# Fitting a nanobody to a DUF86 domain-containing protein

The site on this bacterial DUF86 domain-containing protein mixes two kinds of chemistry. Nonpolar side chains on its helices and an adjoining loop lie among aspartates, glutamates and lysines. A binder must cover the oily surface without paying too much to strip water from the charges beside it.

Target sequence: MKPKREYTDYLLDILEAAAKVRQFVKDVEFEAFCANDEKVFAVIRALEIIGEAAKNIPKSMRGRYTEIPWEDIVGMRNKVIHDYFGVDLEVIWKTLHEDLPPLQAAVAKILEDLKKERNKKI

Starting nanobody (VHH): QVQLQESGGGLVQAGGSLRLSCTTSGFGLLIGSSSWFRQAPGEEREFVGRIDSGDGSTRYADSVKGRFTISRDNAKNTFYLQMNSLKTEDTAVYYCAAVDWGTGLLYWGQGTQVTVSS

The two are predicted to dock like this:
């Protein structure tokens, strides 16, 4: 028998990757971000991690939180890559600043709800 | 800046089919919901259908149920309205709308004319 990851581990992966990305661009201007290949690659990798983690969350759990755009999250990296001639840095920048903060809040709420459910059982 | 552009409108005979497209630009990667509305002359704008990005669930106005289908192609930043078994009462300007999930703001397209002749 092989141990499986709990879906709460995938929720934590989303939270951690989003937090790391926001730290990478803290106090960074858009032009400086675009000129820094290491930050751009790190951000793209973090978005891949978020998308892959979301894919592993059961559909039954995702159905409890339909206000979260799970289908967009799952496809996040592929959506960026399909832009002409590579990565659309303006879309990434907008995602980091407008989408990731409310996503972190929404995922943190899921984890908080699950903690309350566990405490009621005990 | 956020923009939506409809395409695929035109003249079609009753019983025919059309496929409308809505191409989005200027959004971040997360879009909350994508909708179609229509407005006939002298009428108020009417909900046609919506697809949510949470679970991909769809809902439709009773007047179009079973005839119209909404779909998304996330890779192309495009969503669609497939209209089958068209009736003359489907004649209207069709508008796409989408919610920027991160900000909660709703954006509208310019509209495309669909005319169904008998």
């Amino acid at each position: 028998m092989k141990p499986k990851r709990e879906y709460t581990d995938y929720l934590l992966d989303i939270l951690e990757a989003a937090a790391k990305v926001r730290q990478f661009v803290k106090d960074v201007e858009f032009e400086a971000f675009c000129a820094n290949d290491e930050k751009v690659f790190a951000v793209i990798r973090a978005l891949e991690i978020i998308g892959e983690a979301a894919k592993n969350i059961p559909k039954s759990m995702r159905g409890r939180y339909t206000e979260i755009p799970w289908e967009d999250i799952v496809g996040m990296r592929n959506k960026v890559i399909h832009d002409y001639f590579g990565v659309d840095l303006e879309v990434i920048w907008k995602t980091l600043h407008e989408d990731l903060p409310p996503l972190q809040a929404a995922v943190a709420k899921i984890l908080e709800d699950l903690k309350k459910e566990r405490n009621k059982k005990i | 800046q956020v923009q939506l552009q409809e395409s695929g409108g035109g003249l079609v005979q009753a019983g025919g089919s059309l496929r409308l497209s809505c191409t989005t630009s200027g959004f971040g990667l997360l879009i909350g919901s994508s909708s179609w509305f229509r407005q006939a002359p002298g009428e108020e704008r009417e909900f046609v259908g919506r697809i949510d990005s949470g679970d991909g669930s769809t809902r439709y106005a009773d007047s179009v149920k079973g005839r119209f289908t909404i779909s998304r192609d996330n890779a192309k930043n495009t969503f669609y309205l497939q209209m089958n078994s068209l009736k003359t009462e489907d004649t209207a300007v069709y508008y796409c709308a989408a919610v920027d999930w991160g900000t909660g703001l709703l954006y509208w397209g310019q509209g495309t004319q669909v005319t169904v002749s008998s």

Every structure and binding outcome here is computed from modelled complexes, and none is measured. Numbering runs sequentially along each chain and follows no antibody scheme. Each mutant is built from, and compared with, the best design so far, called the incumbent. Residues belong to the binder unless identified as the target's.

## 1. Leu30Ser and Asp55Gln

Q: Leu30 in CDR1 rests against target Pro69, Asp72, Ile73, Met76 and Asp99, with a backbone hydrogen bond to the last. Asp55 in CDR2 contacts target Thr66. Where does the Leu30Ser, Asp55Gln mutant land relative to the incumbent?

A: Far below it in predicted binding, with no reliable pose. Losing leucine's nonpolar bulk is a plausible cause, but this pair cannot separate the two mutations.

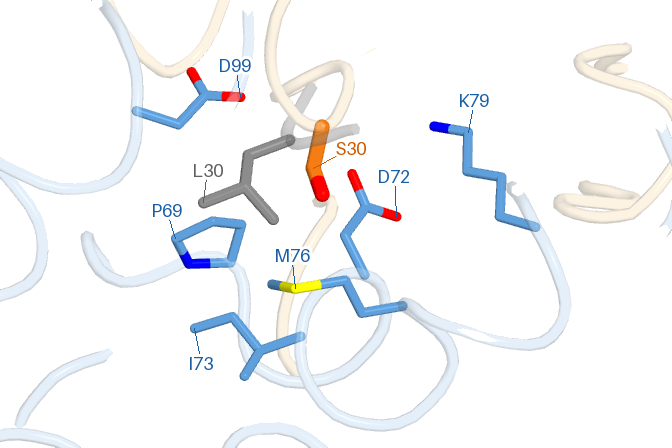
Leu30Ser is overlaid on the earlier pose, with the old side chain gray, the new one orange and target residues, including Pro69, Ile73 and Asp99, blue. Dashes in these pictures mark polar contacts in a single prediction; the description keeps to bonds found in a majority of the models.

## 2. Phe27Gly and Gly56Gln

Q: Phe27 in CDR1 grazes target Val91 and Lys94, and the Gly56 backbone in CDR2 hydrogen-bonds to target Glu71. Does Phe27Gly with Gly56Gln improve binding, or is it a liability?

A: It is a severe predicted liability, and the binder's placement becomes uncertain. Adding or removing glycine changes backbone freedom, so either loop might lose its shape.

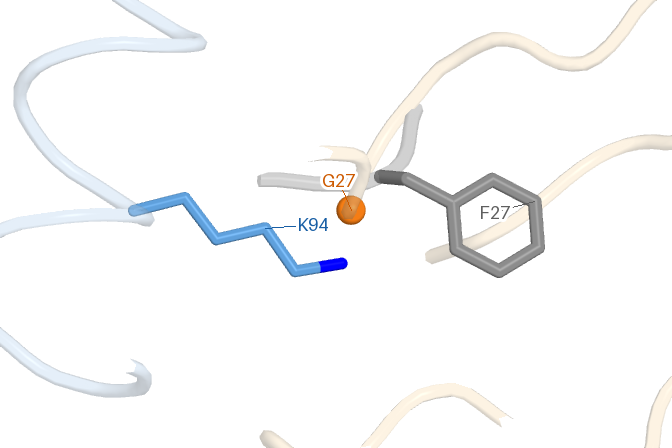
Phe27Gly is overlaid on the earlier pose beside target Lys94.

## 3. Asp100Ser and Leu105Lys

Q: In CDR3, Asp100 forms a salt bridge with target Lys94 but lies close to target Glu98 and Asp99. Leu105 has no lasting contact. With Asp100Ser and Leu105Lys, is binding increased, decreased or unchanged?

A: Predicted binding is increased, and both mutations pass into the new incumbent. Ser100 only brushes target Glu98, and Lys105 finds no steady partner. Relief of repulsion probably outweighs the lost salt bridge, though both mutations make the loop less negative and neither can take sole credit.

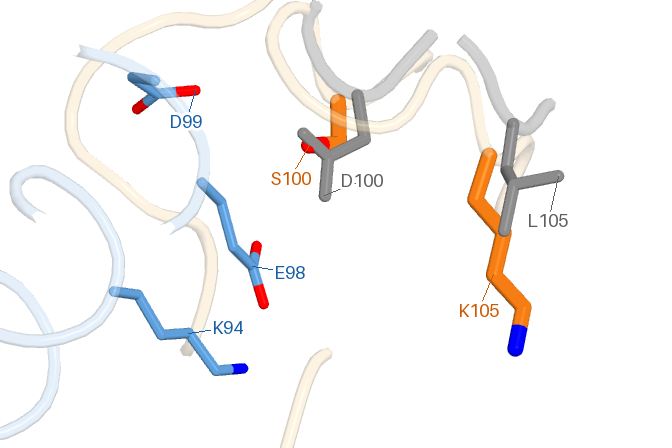
Asp100Ser and Leu105Lys appear with target Lys94, Glu98 and Asp99.

## 4. Leu29Gln and Gly102Arg

Q: Leu29 in CDR1 nestles among target Met76, Lys79, Val91 and Thr95, its backbone hydrogen-bonding to that threonine. The Gly102 backbone in CDR3 bonds to target Asp99. Would I regret ordering Leu29Gln with Gly102Arg?

A: Probably, since predicted binding is far worse and no convincing complex emerges. Glutamine may suit the largely nonpolar patch poorly, arginine may not fit where glycine does, or both.

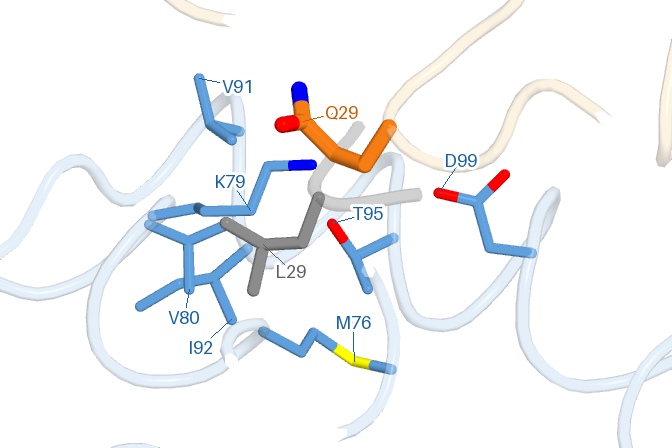
Leu29Gln appears among target residues including Met76, Lys79, Val91 and Thr95.

## 5. Phe27Tyr and Ile31Tyr

Q: In CDR1, Phe27 lightly touches target Val91, and the Ile31 backbone hydrogen-bonds to target Asp72. What do Phe27Tyr and Ile31Tyr do to the strength of the complex?

A: They are predicted to weaken it greatly. Without a dependable pose, the contacts cannot show which tyrosine is responsible.

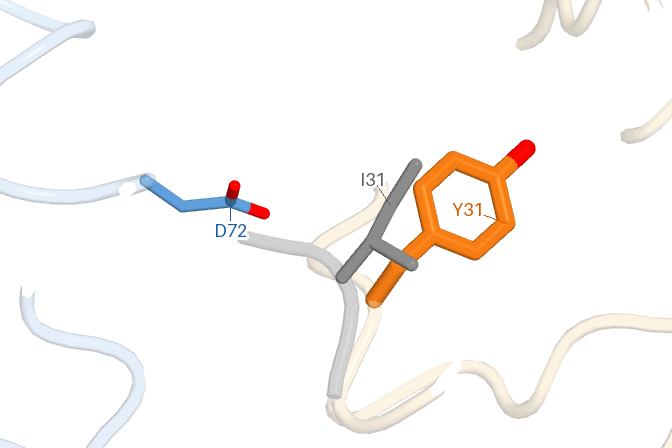
Ile31Tyr is overlaid on the earlier pose beside target Asp72.

## 6. Trp101Met

Q: Trp101 in CDR3 lies against target Ile68, Pro69, Pro102 and Leu103 and hydrogen-bonds to the backbone of target Glu67. What does Trp101Met do to binding, and why?

A: It badly impairs predicted binding. Methionine still reaches target Pro69, Pro102 and Leu103, but loses target Ile68 and the hydrogen bond. Leu30 also parts from target Pro69, and Thr103 from target Glu98. Hydrophobicity alone seems insufficient here, as tryptophan also supplies a broad, rigid ring and an NH donor.

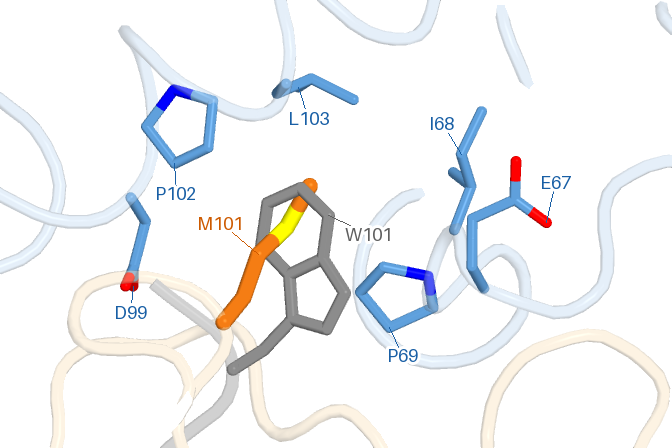
Trp101Met appears with target Glu67, Ile68, Pro69, Pro102 and Leu103.

## 7. Leu30Ser

Q: The incumbent's Leu30 contacts target Pro69, Asp72, Ile73 and Asp99. Where does Leu30Ser alone land?

A: Below the incumbent in predicted binding. Serine keeps target Pro69 and Asp72, hydrogen-bonding to the latter, but loses target Ile73 and Asp99. Leu29 picks up those two and leaves target Lys79 and Val91, while Gly26 loses its bond to target Lys94. CDR1 apparently shifts to fill the vacancy at the expense of other contacts.

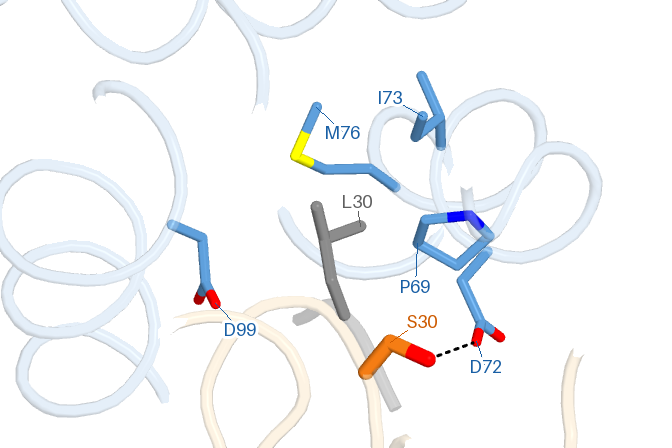
Leu30Ser appears with target Pro69, Asp72, Ile73, Met76 and Asp99.

## 8. Ile31Ser and Trp101His

Q: Ile31 bonds through its backbone to target Asp72, while Trp101 spans target Pro69 and Pro102. Do Ile31Ser and Trp101His help binding or hurt it?

A: They are predicted to hurt it severely, leaving no trustworthy pose. Histidine covers less surface than tryptophan, which would fit the methionine result, but Ser31 may contribute.

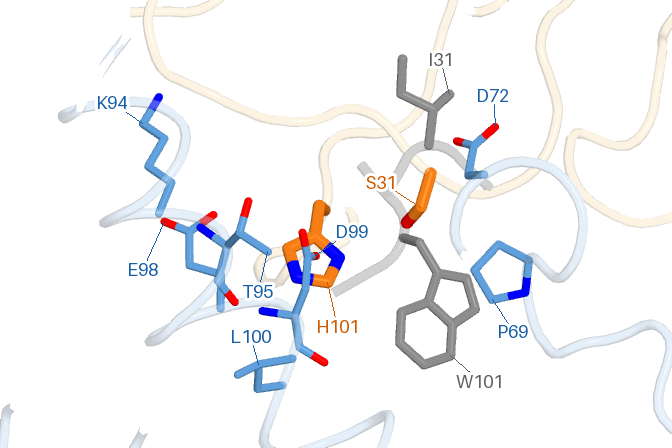
Trp101His and Ile31Ser are overlaid on the earlier pose with target residues including Pro69, Asp72, Glu98 and Asp99.

## 9. Phe27Ile and Gly54Ala

Q: Phe27 skims target Val91, and Gly54 in CDR2 faintly touches target Thr66 and Ile68 through Glu71. Do Phe27Ile and Gly54Ala leave binding increased, decreased or unchanged?

A: About unchanged in the prediction, so neither is kept. Ile27 still skims target Val91, Ala54 settles against target Thr66, and Ser53 gains contact with target Asp72. Position 27 seems not to require a ring, and extra contacts need not bring a benefit.

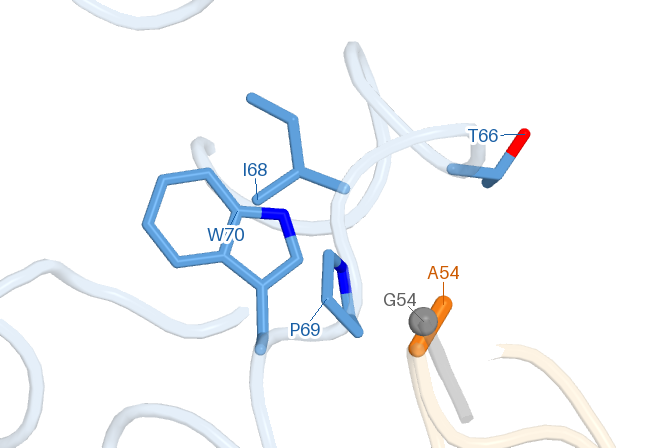
Gly54Ala appears with target Thr66, Ile68, Pro69 and Trp70.

## 10. Ile31Trp

Q: Ile31 engages target Asp72 only through its backbone. Is Ile31Trp a mutant I would regret ordering?

A: Probably, as predicted binding gets worse. That bond survives, but CDR2 loses backbone hydrogen bonds from Ser53 to target Trp70 and from Gly56 to target Glu71. The large indole may displace the neighbouring loop.

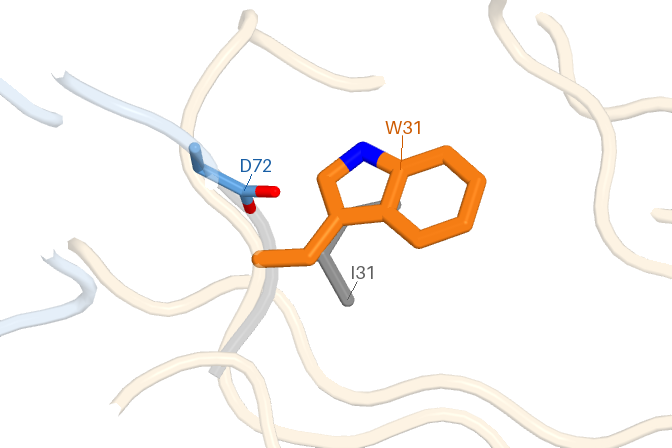
Ile31Trp appears beside target Asp72.

## 11. Ser53Lys

Q: Ser53 in CDR2 sits against target Pro69 and pairs backbone to backbone with target Trp70 and Glu71. What does Ser53Lys do to the strength of the complex?

A: It weakens the modelled complex. Lysine gains a salt bridge with target Asp72 and retains target Pro69 and Glu71, but the bond to target Trp70 disappears. The new charge pair may not repay the cost of confining and desolvating a long side chain.

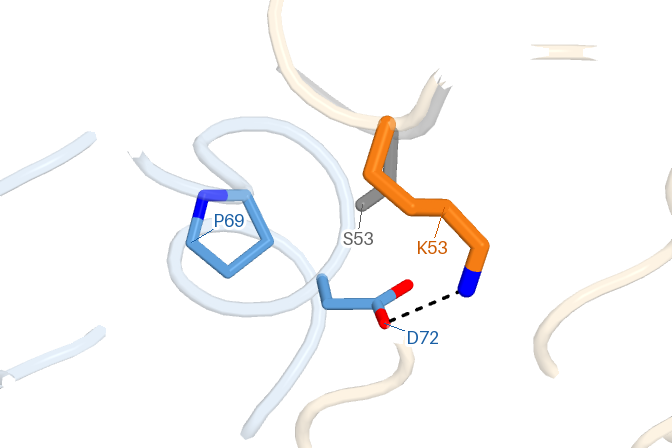
Ser53Lys appears with target Pro69 and Asp72.

## 12. Ser53Lys and Trp101Glu

Q: Ser53 and Trp101 both touch target Pro69 and hydrogen-bond to the nearby target backbone. How do Ser53Lys and Trp101Glu affect binding?

A: They sharply impair predicted binding, and no clear pose remains. Ser53Lys alone costs less, which implicates the glutamate. It probably sacrifices the ring's packing while bringing negative charge to an acidic neighbourhood.

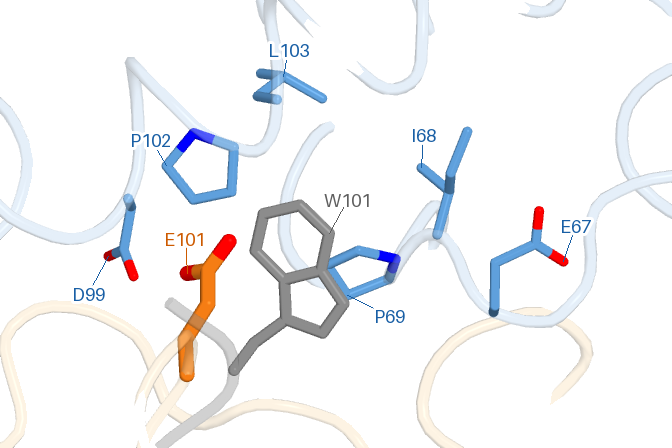
Trp101Glu is overlaid on the earlier pose with target Glu67, Pro69, Asp99, Pro102 and Leu103.

## 13. Ile31Tyr

Q: Ile31 offers its backbone to target Asp72. Where does Ile31Tyr alone land relative to the incumbent?

A: On par in predicted binding, and it is not kept. Tyrosine preserves the bond and leans on target Asp72. Ser53 loses its bond to target Trp70, but Gly56 holds target Glu71, perhaps explaining why tyrosine fares better than tryptophan. Mutant 5's decline therefore points to Phe27Tyr or to the combination.

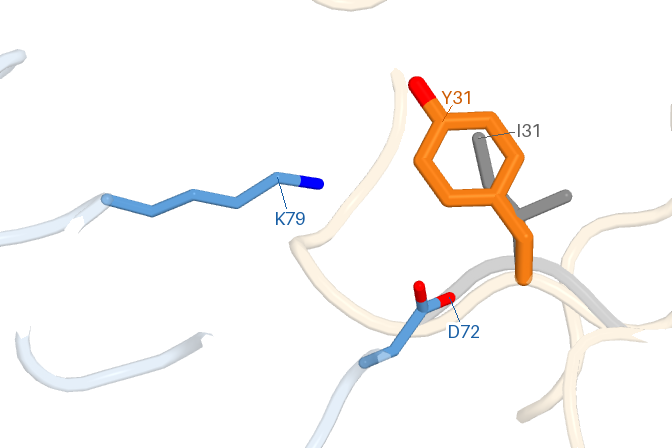
Ile31Tyr appears with target Asp72 and Lys79.

## 14. Gly26Val

Q: The Gly26 backbone in CDR1 hydrogen-bonds to target Lys94. Is Gly26Val an improvement or a liability?

A: A predicted liability. Valine merely grazes target Lys94. Although Leu30 gains target Met76, Ser53 and Gly56 lose their backbone bonds to the target's Trp70 and Glu71 segment. A branched residue may disfavour the backbone shape that glycine allows, tilting the binder.

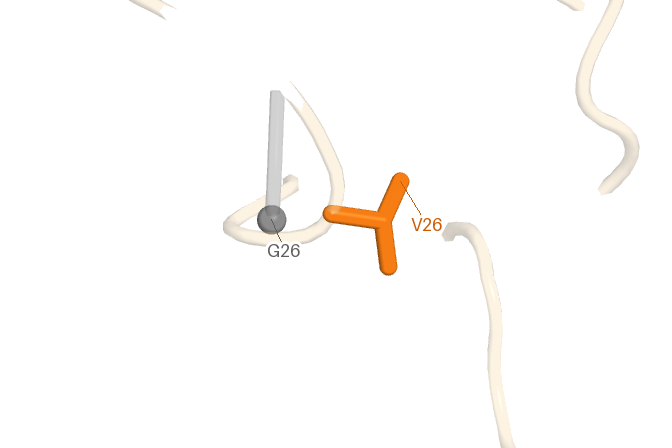
Gly26Val appears with no target residue close enough to draw.

## 15. Gly28His and Ser53Lys

Q: Gly28 in CDR1 lies just within reach of target Val91, Lys94, Thr95 and Asp99. Ser53 meets target Pro69, Trp70 and Glu71. With Gly28His and Ser53Lys, does binding rise, fall or hold?

A: Predicted binding falls steeply, with no reliable placement. The drop exceeds that of Ser53Lys alone, suggesting that histidine adds crowding or distorts CDR1.

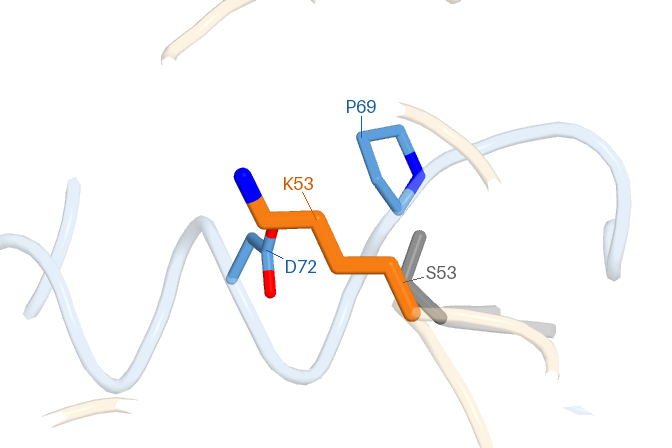
Ser53Lys is overlaid on the earlier pose with target Pro69 and Asp72.

## 16. Leu30Arg

Q: Leu30 touches the target's nonpolar Pro69 and Ile73 and its acidic Asp72 and Asp99. Would I regret ordering Leu30Arg?

A: Probably, because predicted binding is far worse and the pose is unresolved. Taken with the serine result, this suggests that the spot needs a compact nonpolar filling despite the acids around it.

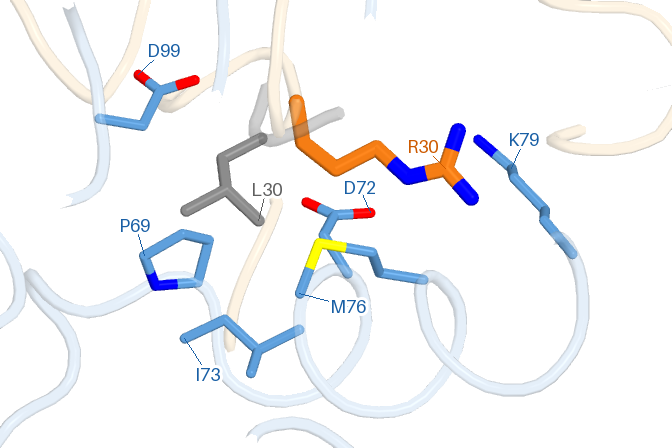
Leu30Arg appears with target Pro69, Asp72, Ile73, Met76 and Asp99.

## 17. Asp52Asn

Q: Asp52 in CDR2 makes glancing contact with target Glu71. What does Asp52Asn do to the strength of the complex?

A: It strengthens the modelled complex, and this mutant becomes the incumbent. Asparagine only brushes target Thr66 and Glu71, so packing explains little. More likely, it removes a repelling charge near the glutamate while preserving size and polarity.

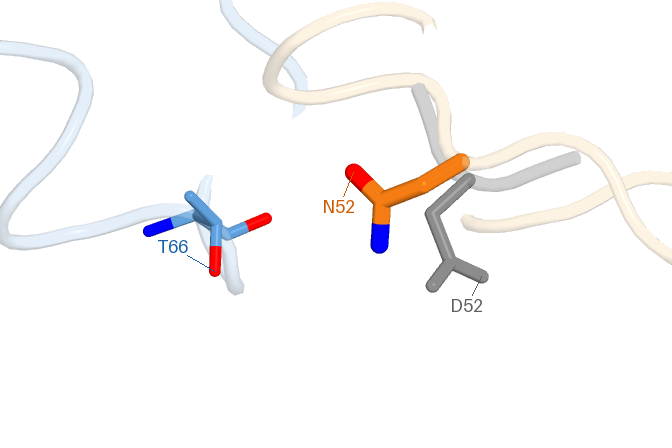
Asp52Asn appears beside target Thr66.

## 18. Gly102Ala

Q: Gly102 in CDR3 hydrogen-bonds through its backbone to target Asp99. What does Gly102Ala do to binding, and why?

A: It impairs predicted binding. Alanine loses that bond and contacts target Glu98, which Thr103 gives up, while Trp101 gains contact with target Asp99. Even a methyl group seems enough to disturb the loop's close approach to the helix.

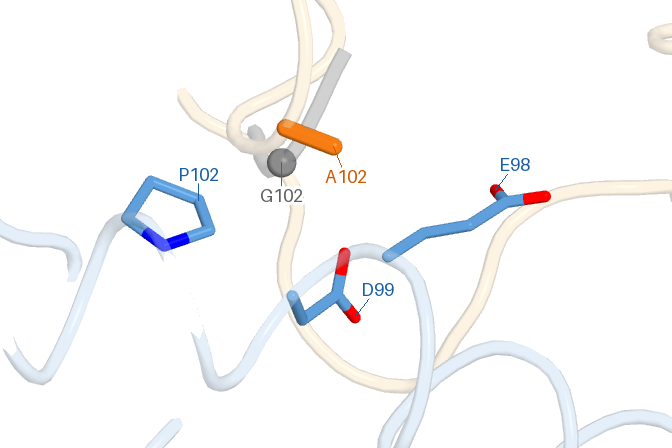
Gly102Ala appears with target Glu98, Asp99 and Pro102.

## 19. Val99Leu

Q: Val99 in CDR3 has no persistent contact with the target. Where does Val99Leu land relative to the incumbent?

A: About level in predicted binding, so the incumbent stays. Leucine makes no steady contact either, and a conservative change off the contact surface presumably matters little.

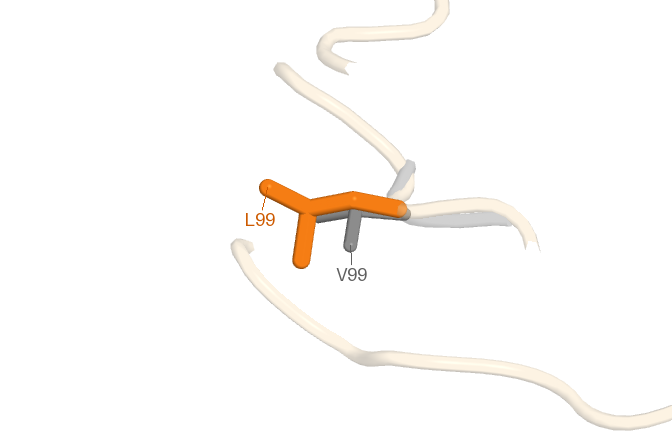
Val99Leu appears with no target residue near enough to draw.

## What the predictions favor

The best design carries Asp52Asn, Asp100Ser and Leu105Lys. Its predicted binding is far better than the starting nanobody's, although confidence in its modelled interface is moderate.

Final sequence: QVQLQESGGGLVQAGGSLRLSCTTSGFGLLIGSSSWFRQAPGEEREFVGRINSGDGSTRYADSVKGRFTISRDNAKNTFYLQMNSLKTEDTAVYYCAAVSWGTGKLYWGQGTQVTVSS

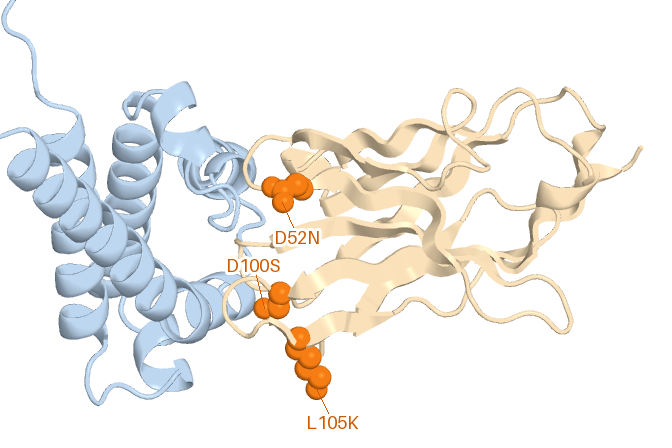
The whole final complex shows the target in pale blue and the binder in pale orange, with side chains that differ from the start as orange spheres.

The predictions favor nonpolar anchors. Trp101 covers the target's Ile68, Pro69, Pro102 and Leu103 and bonds to its Glu67 backbone, while Leu30 fills the space by target Pro69 and Ile73. Leu29 covers target Met76 and Val91, though it is never mutated alone. Every smaller, polar or charged replacement tried at these positions belongs to a mutant that fares worse.

Around the anchors, the predictions favor small residues where backbone hydrogen bonds form: Gly26, Ser53, Gly102 and, less certainly, Gly56. Added bulk is best avoided there, even when it offers a salt bridge. Position 31 tolerates tyrosine but not tryptophan.

Finally, they favor less negative charge facing target Glu71, Glu98 and Asp99, with asparagine at 52 and the pairing of Ser100 with Lys105. Framework Arg72 forms salt bridges with target Glu71 and Asp72, but placing positive charge at 30 or 53 lowers predicted binding. This target appears to want its repulsions eased while the nonpolar anchors and backbone fit stay intact.